Student: This site on a glyoxalase from Actinomycetes mixes oily and aromatic side chains with threonines and acidic groups, spread over helices and a loop. How can a 90-residue minibinder cover the nonpolar parts while satisfying their polar neighbours?

The target is: MSTTDTRSPQNVTTTATTFSSTTDLTSALIRAAIAHGEHENRTGAADPNWPDWYAAYMVAEQAGTEPPL

The starting binder is: QNLSSKWSPAMREIASEQINLVKANPDPEATAEALTTIKKIIVKRLSKKKRKRITKFVNRQIRRIKNSDSPEKIIDYFTDAIIAMGDALQ

Predicted complex (target, then binder):
């Protein structure tokens, strides 16, 4: 839909407001890594896009939406 | 910070957020602990030869962070370790 990308003043920094500390961010990375291991088990193949997958998982977790499979 | 354009956008964004959180609170113990955790996640993705070299380099930065009184140096050591791991993943 319409997006004045200019309406996201500082929120493009990965919604930094949702991580209060390095511990919060590294804990989220651990959960993403565990979930990604299950994803690769299901597909039977290593995923070269794991950084995008981790990021998508972390966004979904914070938003309370369906994570990637 | 000057992250390589070869990194995926997601990698660059996560790395930048990590660095910004350290900049906001450059506590030696918390920063060293965060870097230890990141190292464990990242080195599993590296070839065996890269894993040995990168782990050695990152462990050295962790020691420097723990022994430093300077917020600017703590931030620099953390940033150097993040960049080295990201570059090794390419």
């Amino acid at each position: 839909m319409s997006t004045t990308d200019t309406r996201s003043p500082q929120n493009v920094t990965t919604t930094a407001t949702t991580f209060s500390s390095t511990t919060d961010l590294t804990s989220a990375l651990i959960r993403a890594a565990i979930a990604h291991g299950e994803h690769e088990n299901r597909t039977g193949a290593a995923d070269p896009n794991w950084p995008d997958w981790y990021a998508a998982y972390m966004v979904a977790e914070q938003a309370g939406t369906e994570p990637p499979l | 910070q000057n992250l390589s354009s070869k990194w995926s956008p997601a990698m660059r964004e996560i790395a930048s957020e990590q660095i910004n959180l350290v900049k906001a609170n450059p506590d030696p113990e918390a920063t060293a602990e965060a870097l230890t955790t990141i190292k464990k996640i990242i080195v599993k993705r590296l070839s065996k030869k890269k894993r040995k070299r990168i782990t050695k380099f990152v462990n050295r930065q962790i020691r420097r962070i723990k022994n430093s009184d300077s917020p600017e140096k703590i931030i620099d050591y953390f940033t150097d370790a993040i960049i080295a791991m990201g570059d090794a993943l390419q």

Tutor: The structures and outcomes here are all computed rather than measured, with each edit judged by how its predicted interface looks. At the start, binder helix 1 lies against the target's loop and its L25, D52 and A55, while helix 2 meets target T26, L29, I30 and W50. Each design is built from the best design so far and compared with it.

Student: What do binder edits E17K and I38V do? E17 rests against target A16 and L25, and I38 against T26.

Tutor: The design ranks far worse, with no reliable placement on the target. Reversing a charge or trimming a nonpolar side chain could each be responsible.

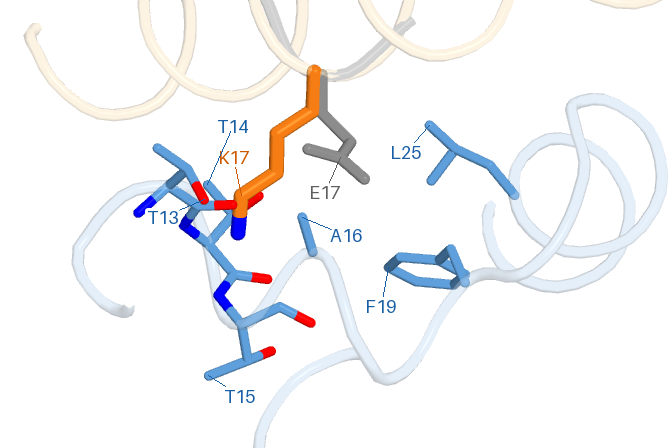
E17K is laid onto the earlier pose, with the old side chain gray, the new one orange, and target T13, T14, T15, A16, F19 and L25 blue. Dashes in these pictures mark polar contacts in a single prediction; a bond that most other predictions lack is treated as absent in the text.

Student: What about Q18V with I38Q? Binder Q18 touches target L25, and I38 touches T26.

Tutor: This comes out far behind in the prediction, and its binding position is uncertain. Glutamine may be too polar for position 38, but the edits aren't separated.

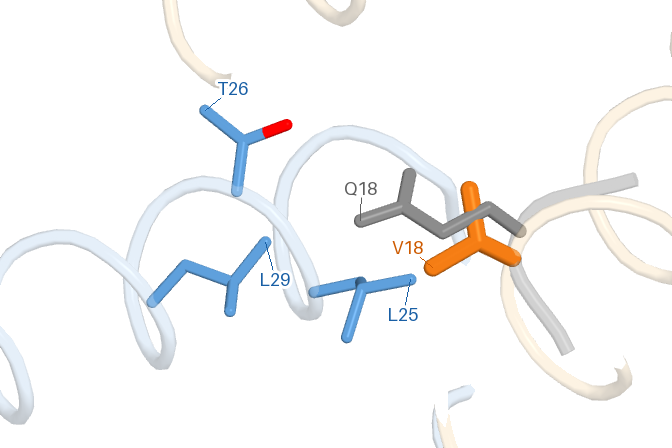
Q18V is shown with target L25, T26 and L29.

Student: And A10M, L21Q and A34N? Binder A10 meets target D52, L21 nestles among F19, S21, T22 and L25, and A34 grazes T22 and T26.

Tutor: A far weaker binder is expected, and no dependable complex emerges. Placing an amide against the target's phenylalanine and leucine is a plausible cost, though any of the three edits could contribute.

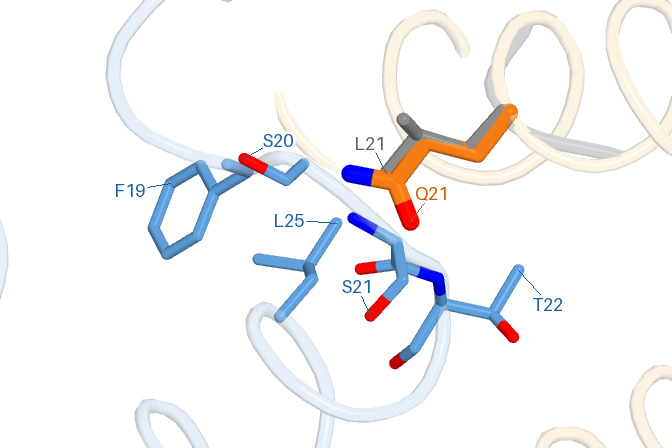
L21Q is laid onto the earlier pose beside target F19, S20, S21, T22 and L25.

Student: Suppose A10G alone removes the methyl group that sits against target D52?

Tutor: The ranking is about the same, so the starting design stays. Binder G10 hydrogen-bonds to D52 through its backbone, which may offset the lost packing.

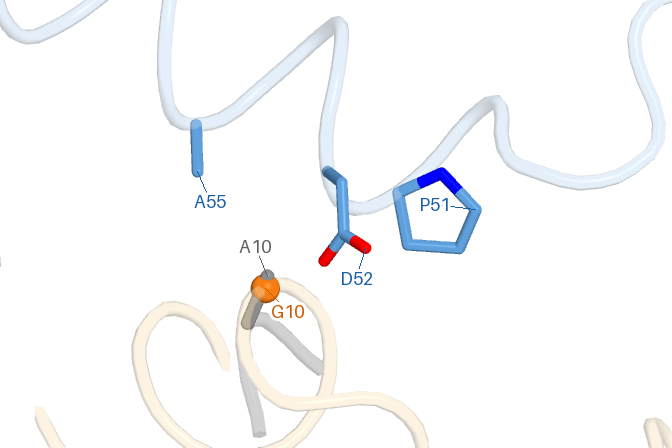
A10G is shown with target P51, D52 and A55.

Student: How does E13F fare? That helix 1 glutamate leans on target T14.

Tutor: It comes out ahead in the prediction and is carried forward. Binder F13 lies against target T17 instead. An uncharged ring probably covers this threonine-rich loop better than a carboxylate, which prefers water.

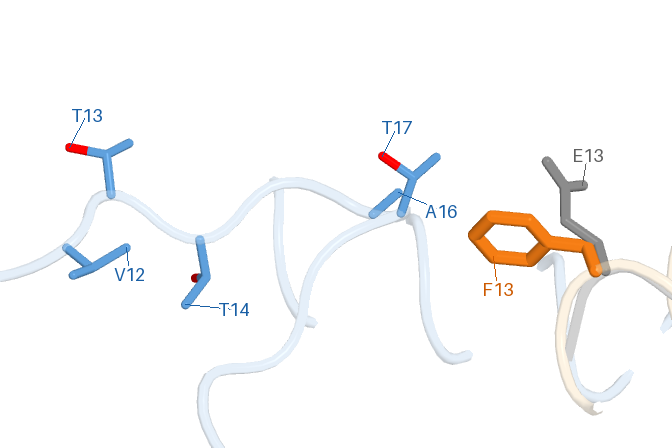
E13F is shown with target V12, T13, T14, A16 and T17.

Student: What about R45M in helix 2? The arginine hydrogen-bonds to target H36 and Y54 and lies along W50.

Tutor: It ranks far worse, and the binder has no convincing pose. Methionine keeps a long nonpolar chain but cannot donate side-chain hydrogen bonds, which suggests this position needs a polar group too.

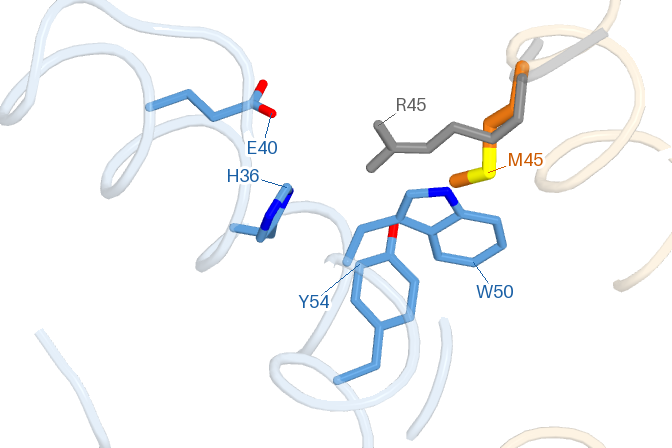
R45M is laid onto the earlier pose beside target H36, E40, W50 and Y54.

Student: And A10R with A34L? Binder A10 now touches target P51 and D52, while A34 hardly reaches T22 and T26.

Tutor: This is expected to be a stronger binder, and both edits are kept. R10 forms a salt bridge with target D52, and L34 fits against T22, L25 and T26. The pose shifts, bringing binder I41 onto target W50 and taking binder M11 off target P51. Charge pairing and fuller packing may both help, but neither is isolated.

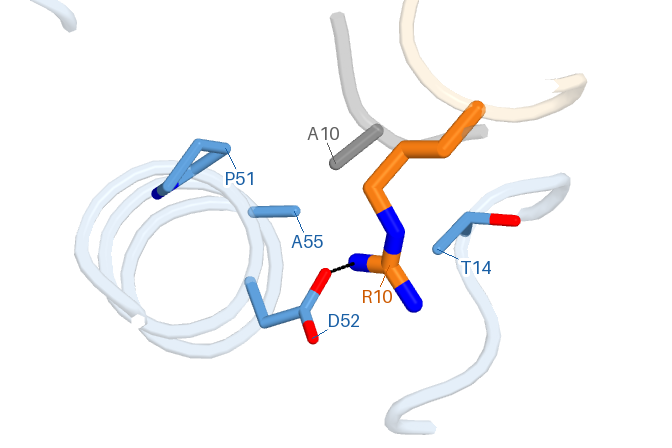
A10R is shown with target T14, P51, D52 and A55.

Student: What happens with F13Y and L21S? Binder F13 now contacts target T15, and L21 still meets F19, S21, T22 and L25.

Tutor: The pair falls far behind in the prediction, leaving no trustworthy contacts. Both designs with a polar residue at 21 fare badly, hinting that leucine's nonpolar bulk matters, although each includes other edits.

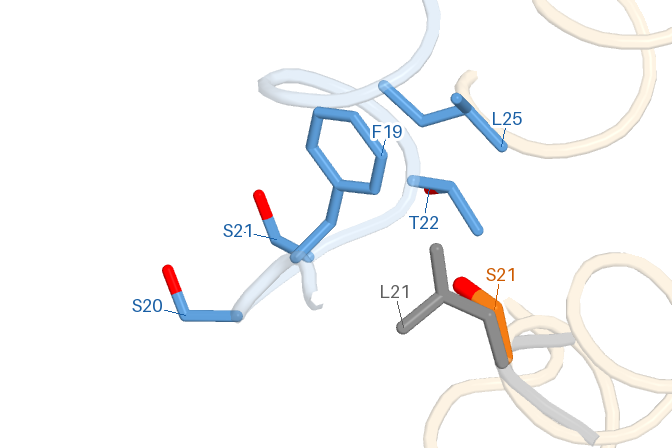
L21S is laid onto the earlier pose beside target F19, S20, S21, T22 and L25.

Student: How about R10G, R45H and E72K? Binder R10 pairs with target D52. R45 pairs with target E40, hydrogen-bonds to H36 and touches W50. Binder E72, in helix 4, makes no consistent contact.

Tutor: This ranks better, and all three edits enter the best design so far. G10 makes a backbone hydrogen bond to target D52, H45 both packs against and hydrogen-bonds to W50, and K72 stays unengaged. The pose shifts again, placing binder F13 on target A55 and V59, and binder E17 on target F19. The shorter residues may let the helices seat better, and the two salt bridges appear dispensable.

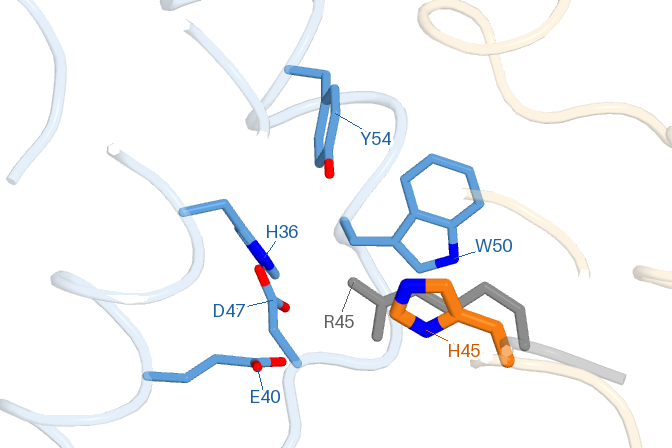
R45H is shown with target H36, E40, D47, W50 and Y54.

Student: What of E17Q, N25G and D27E? Binder E17 touches target F19, while the other two sit in a binder loop without lasting target contacts.

Tutor: A weaker binder is expected. Q17 only brushes target T17, F19 and L25. Binder I38 loses target L29, though I14 gains Y54. The carboxylate may suit this spot better than an amide, but the loop edits could also matter.

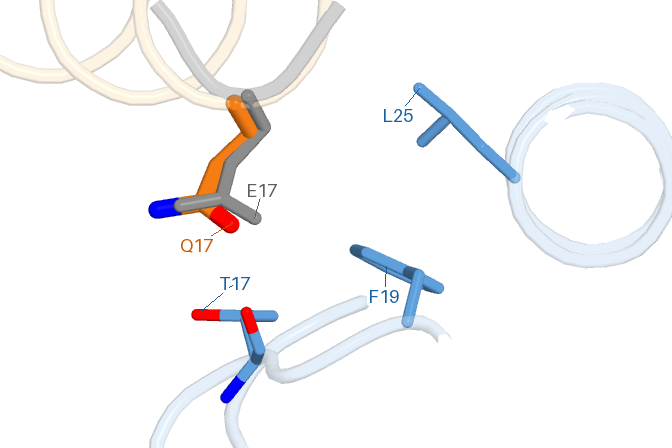
E17Q is shown with target T17, F19 and L25.

Student: And M11K with I41Y? Binder M11 skims target P51, and I41 sits among L29, A33, W50 and Y54.

Tutor: That design ranks far worse. Y41 meets target I30 and A33, giving up L29 and both aromatic rings, while K11 scarcely reaches P51 and D52. Tyrosine is probably too large for the space, although the lysine may share the blame.

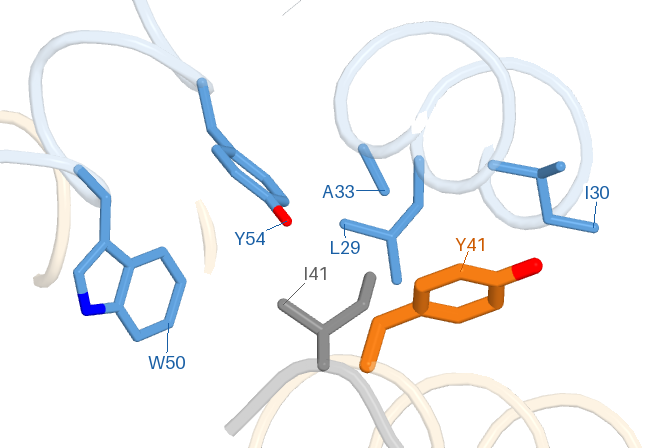
I41Y is shown with target L29, I30, A33, W50 and Y54.

Student: What if E17Q comes with H45R and K73E? Binder E17 contacts target F19, H45 engages W50, and K73 in helix 4 has no regular target partner.

Tutor: It comes out behind in the prediction. Q17 again makes only glancing contact, R45 returns to target H36 and E40 while still touching W50, and E73 stays clear. Both designs containing E17Q lose ground, but neither isolates it.

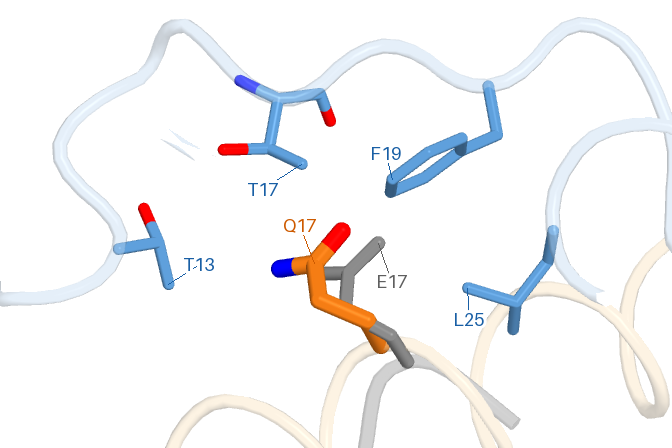
E17Q is shown with target T13, T17, F19 and L25.

Student: Then what does H45R do alone, replacing the histidine that hydrogen-bonds to target W50?

Tutor: It ranks worse. Arginine regains the salt bridge to target E40 and the hydrogen bond to H36, but loses the hydrogen bond to W50, and binder I38 leaves target L29. Histidine itself is therefore favored in this design, perhaps because its compact ring lets helix 2 sit closer.

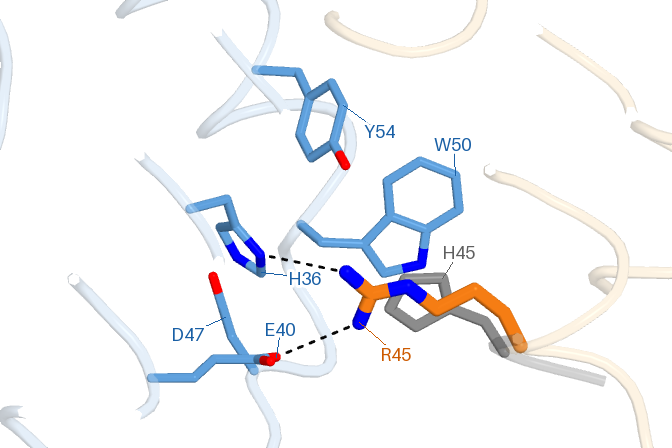
H45R is shown with target H36, E40, D47, W50 and Y54.

Student: How does V22S do? This helix 1 valine only grazes target T22.

Tutor: The design is expected to bind more weakly. S22 has no persistent contact. Binder E17 and Q18 gain hydrogen bonds, but Q18 loses its packing against target L25, as does L21 against target T22. Valine may help position its neighbours.

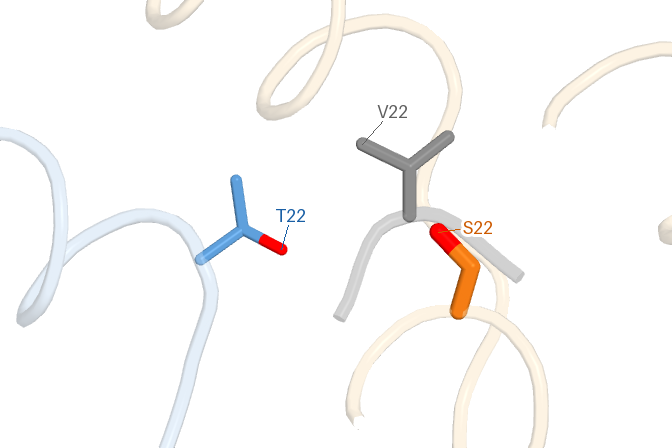
V22S is shown with target T22.

Student: And F78H, in binder helix 4, where the phenylalanine has no stable contact with the target?

Tutor: It comes out ahead in the prediction and is kept. H78 doesn't engage the target either, but binder F13 gains target T18 and F19, and E17 gains T18. The effect seems indirect, and the contacts don't reveal its cause.

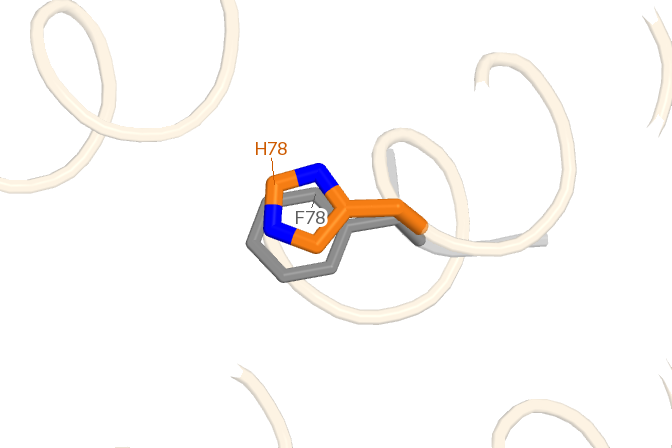
F78H is shown with no target residue close enough to be drawn.

Student: What about E33D, shortening the helix 2 glutamate that rests on target T26?

Tutor: The two designs rank about level, and E33 stays. D33 hardly reaches T26, while binder A30 picks up target T22. The original contact may be minor, or compensated for.

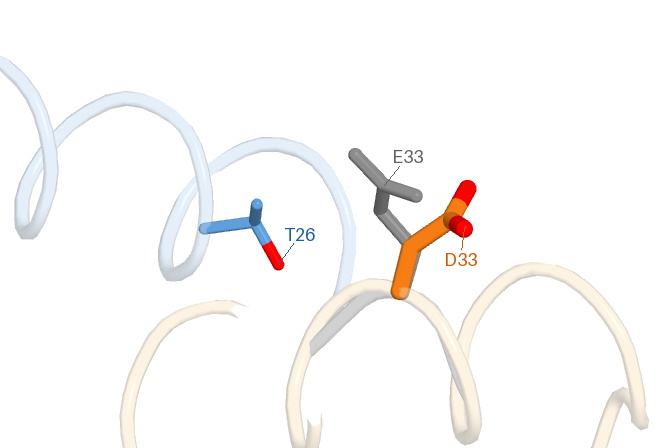
E33D is shown with target T26.

Student: What does F13S do? The binder's ring now lies against target T18, F19, A55 and V59.

Tutor: It ranks worse. S13 keeps no regular contact, binder E17 loses its hydrogen bond to the backbone of target T18, and binder N20 leaves target T15. Binder I14 gains target M58, apparently without making up the difference. The ring likely bridges the target's loop and helix, which serine is too small to do.

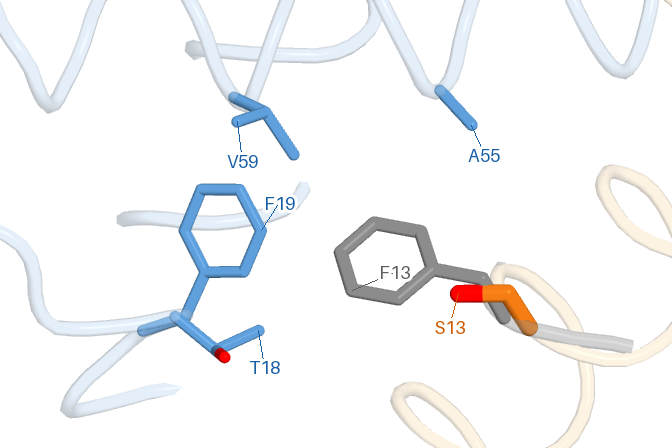
F13S is shown with target T18, F19, A55 and V59.

Student: Which design is best overall?

Tutor: The one carrying A10G, E13F, A34L, R45H, E72K and F78H. It ranks far better than the start, and its interface is predicted with confidence.

Its sequence is: QNLSSKWSPGMRFIASEQINLVKANPDPEATAELLTTIKKIIVKHLSKKKRKRITKFVNRQIRRIKNSDSPKKIIDYHTDAIIAMGDALQ

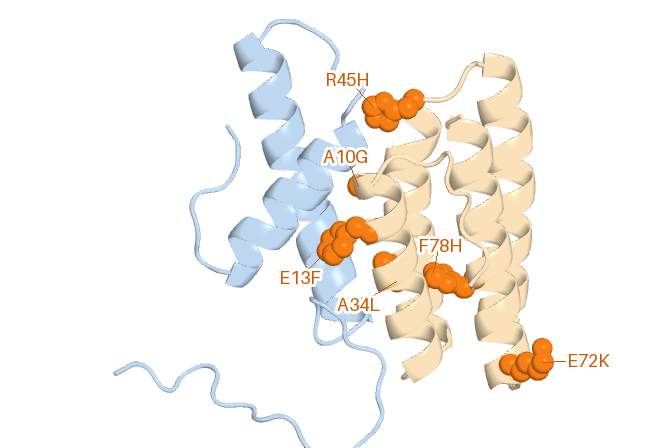
The whole final complex is shown with the target pale blue, the binder pale orange, and side chains that differ from the start as orange spheres.

Student: So what does this target want from a binder?

Tutor: The predictions favor well-fitted nonpolar side chains on two helices. On helix 1, an aromatic ring at 13 spans target F19, A55 and V59, and leucine at 21 covers F19, T22 and L25. On helix 2, binder L34 and I38 cover target T22, L25, T26 and L29, and I41 fits among L29, A33, W50 and Y54. Support for positions 21, 34, 38 and 41 comes from contacts and combined edits, so it is less direct.

Around that core, they favor hydrogen bonds from binder H45 to target W50, from binder E17 to the backbone of target T18 and F19, and from the binder's G10 backbone to target D52, although position 10 tolerates several residues. They argue against serine at 13 or 22 and against methionine at 45, where even a salt-bridging arginine trails histidine. More tentatively, they disfavor polar residues at 21 or 38, a bulky ring at 41, and losing the negative charge at 17.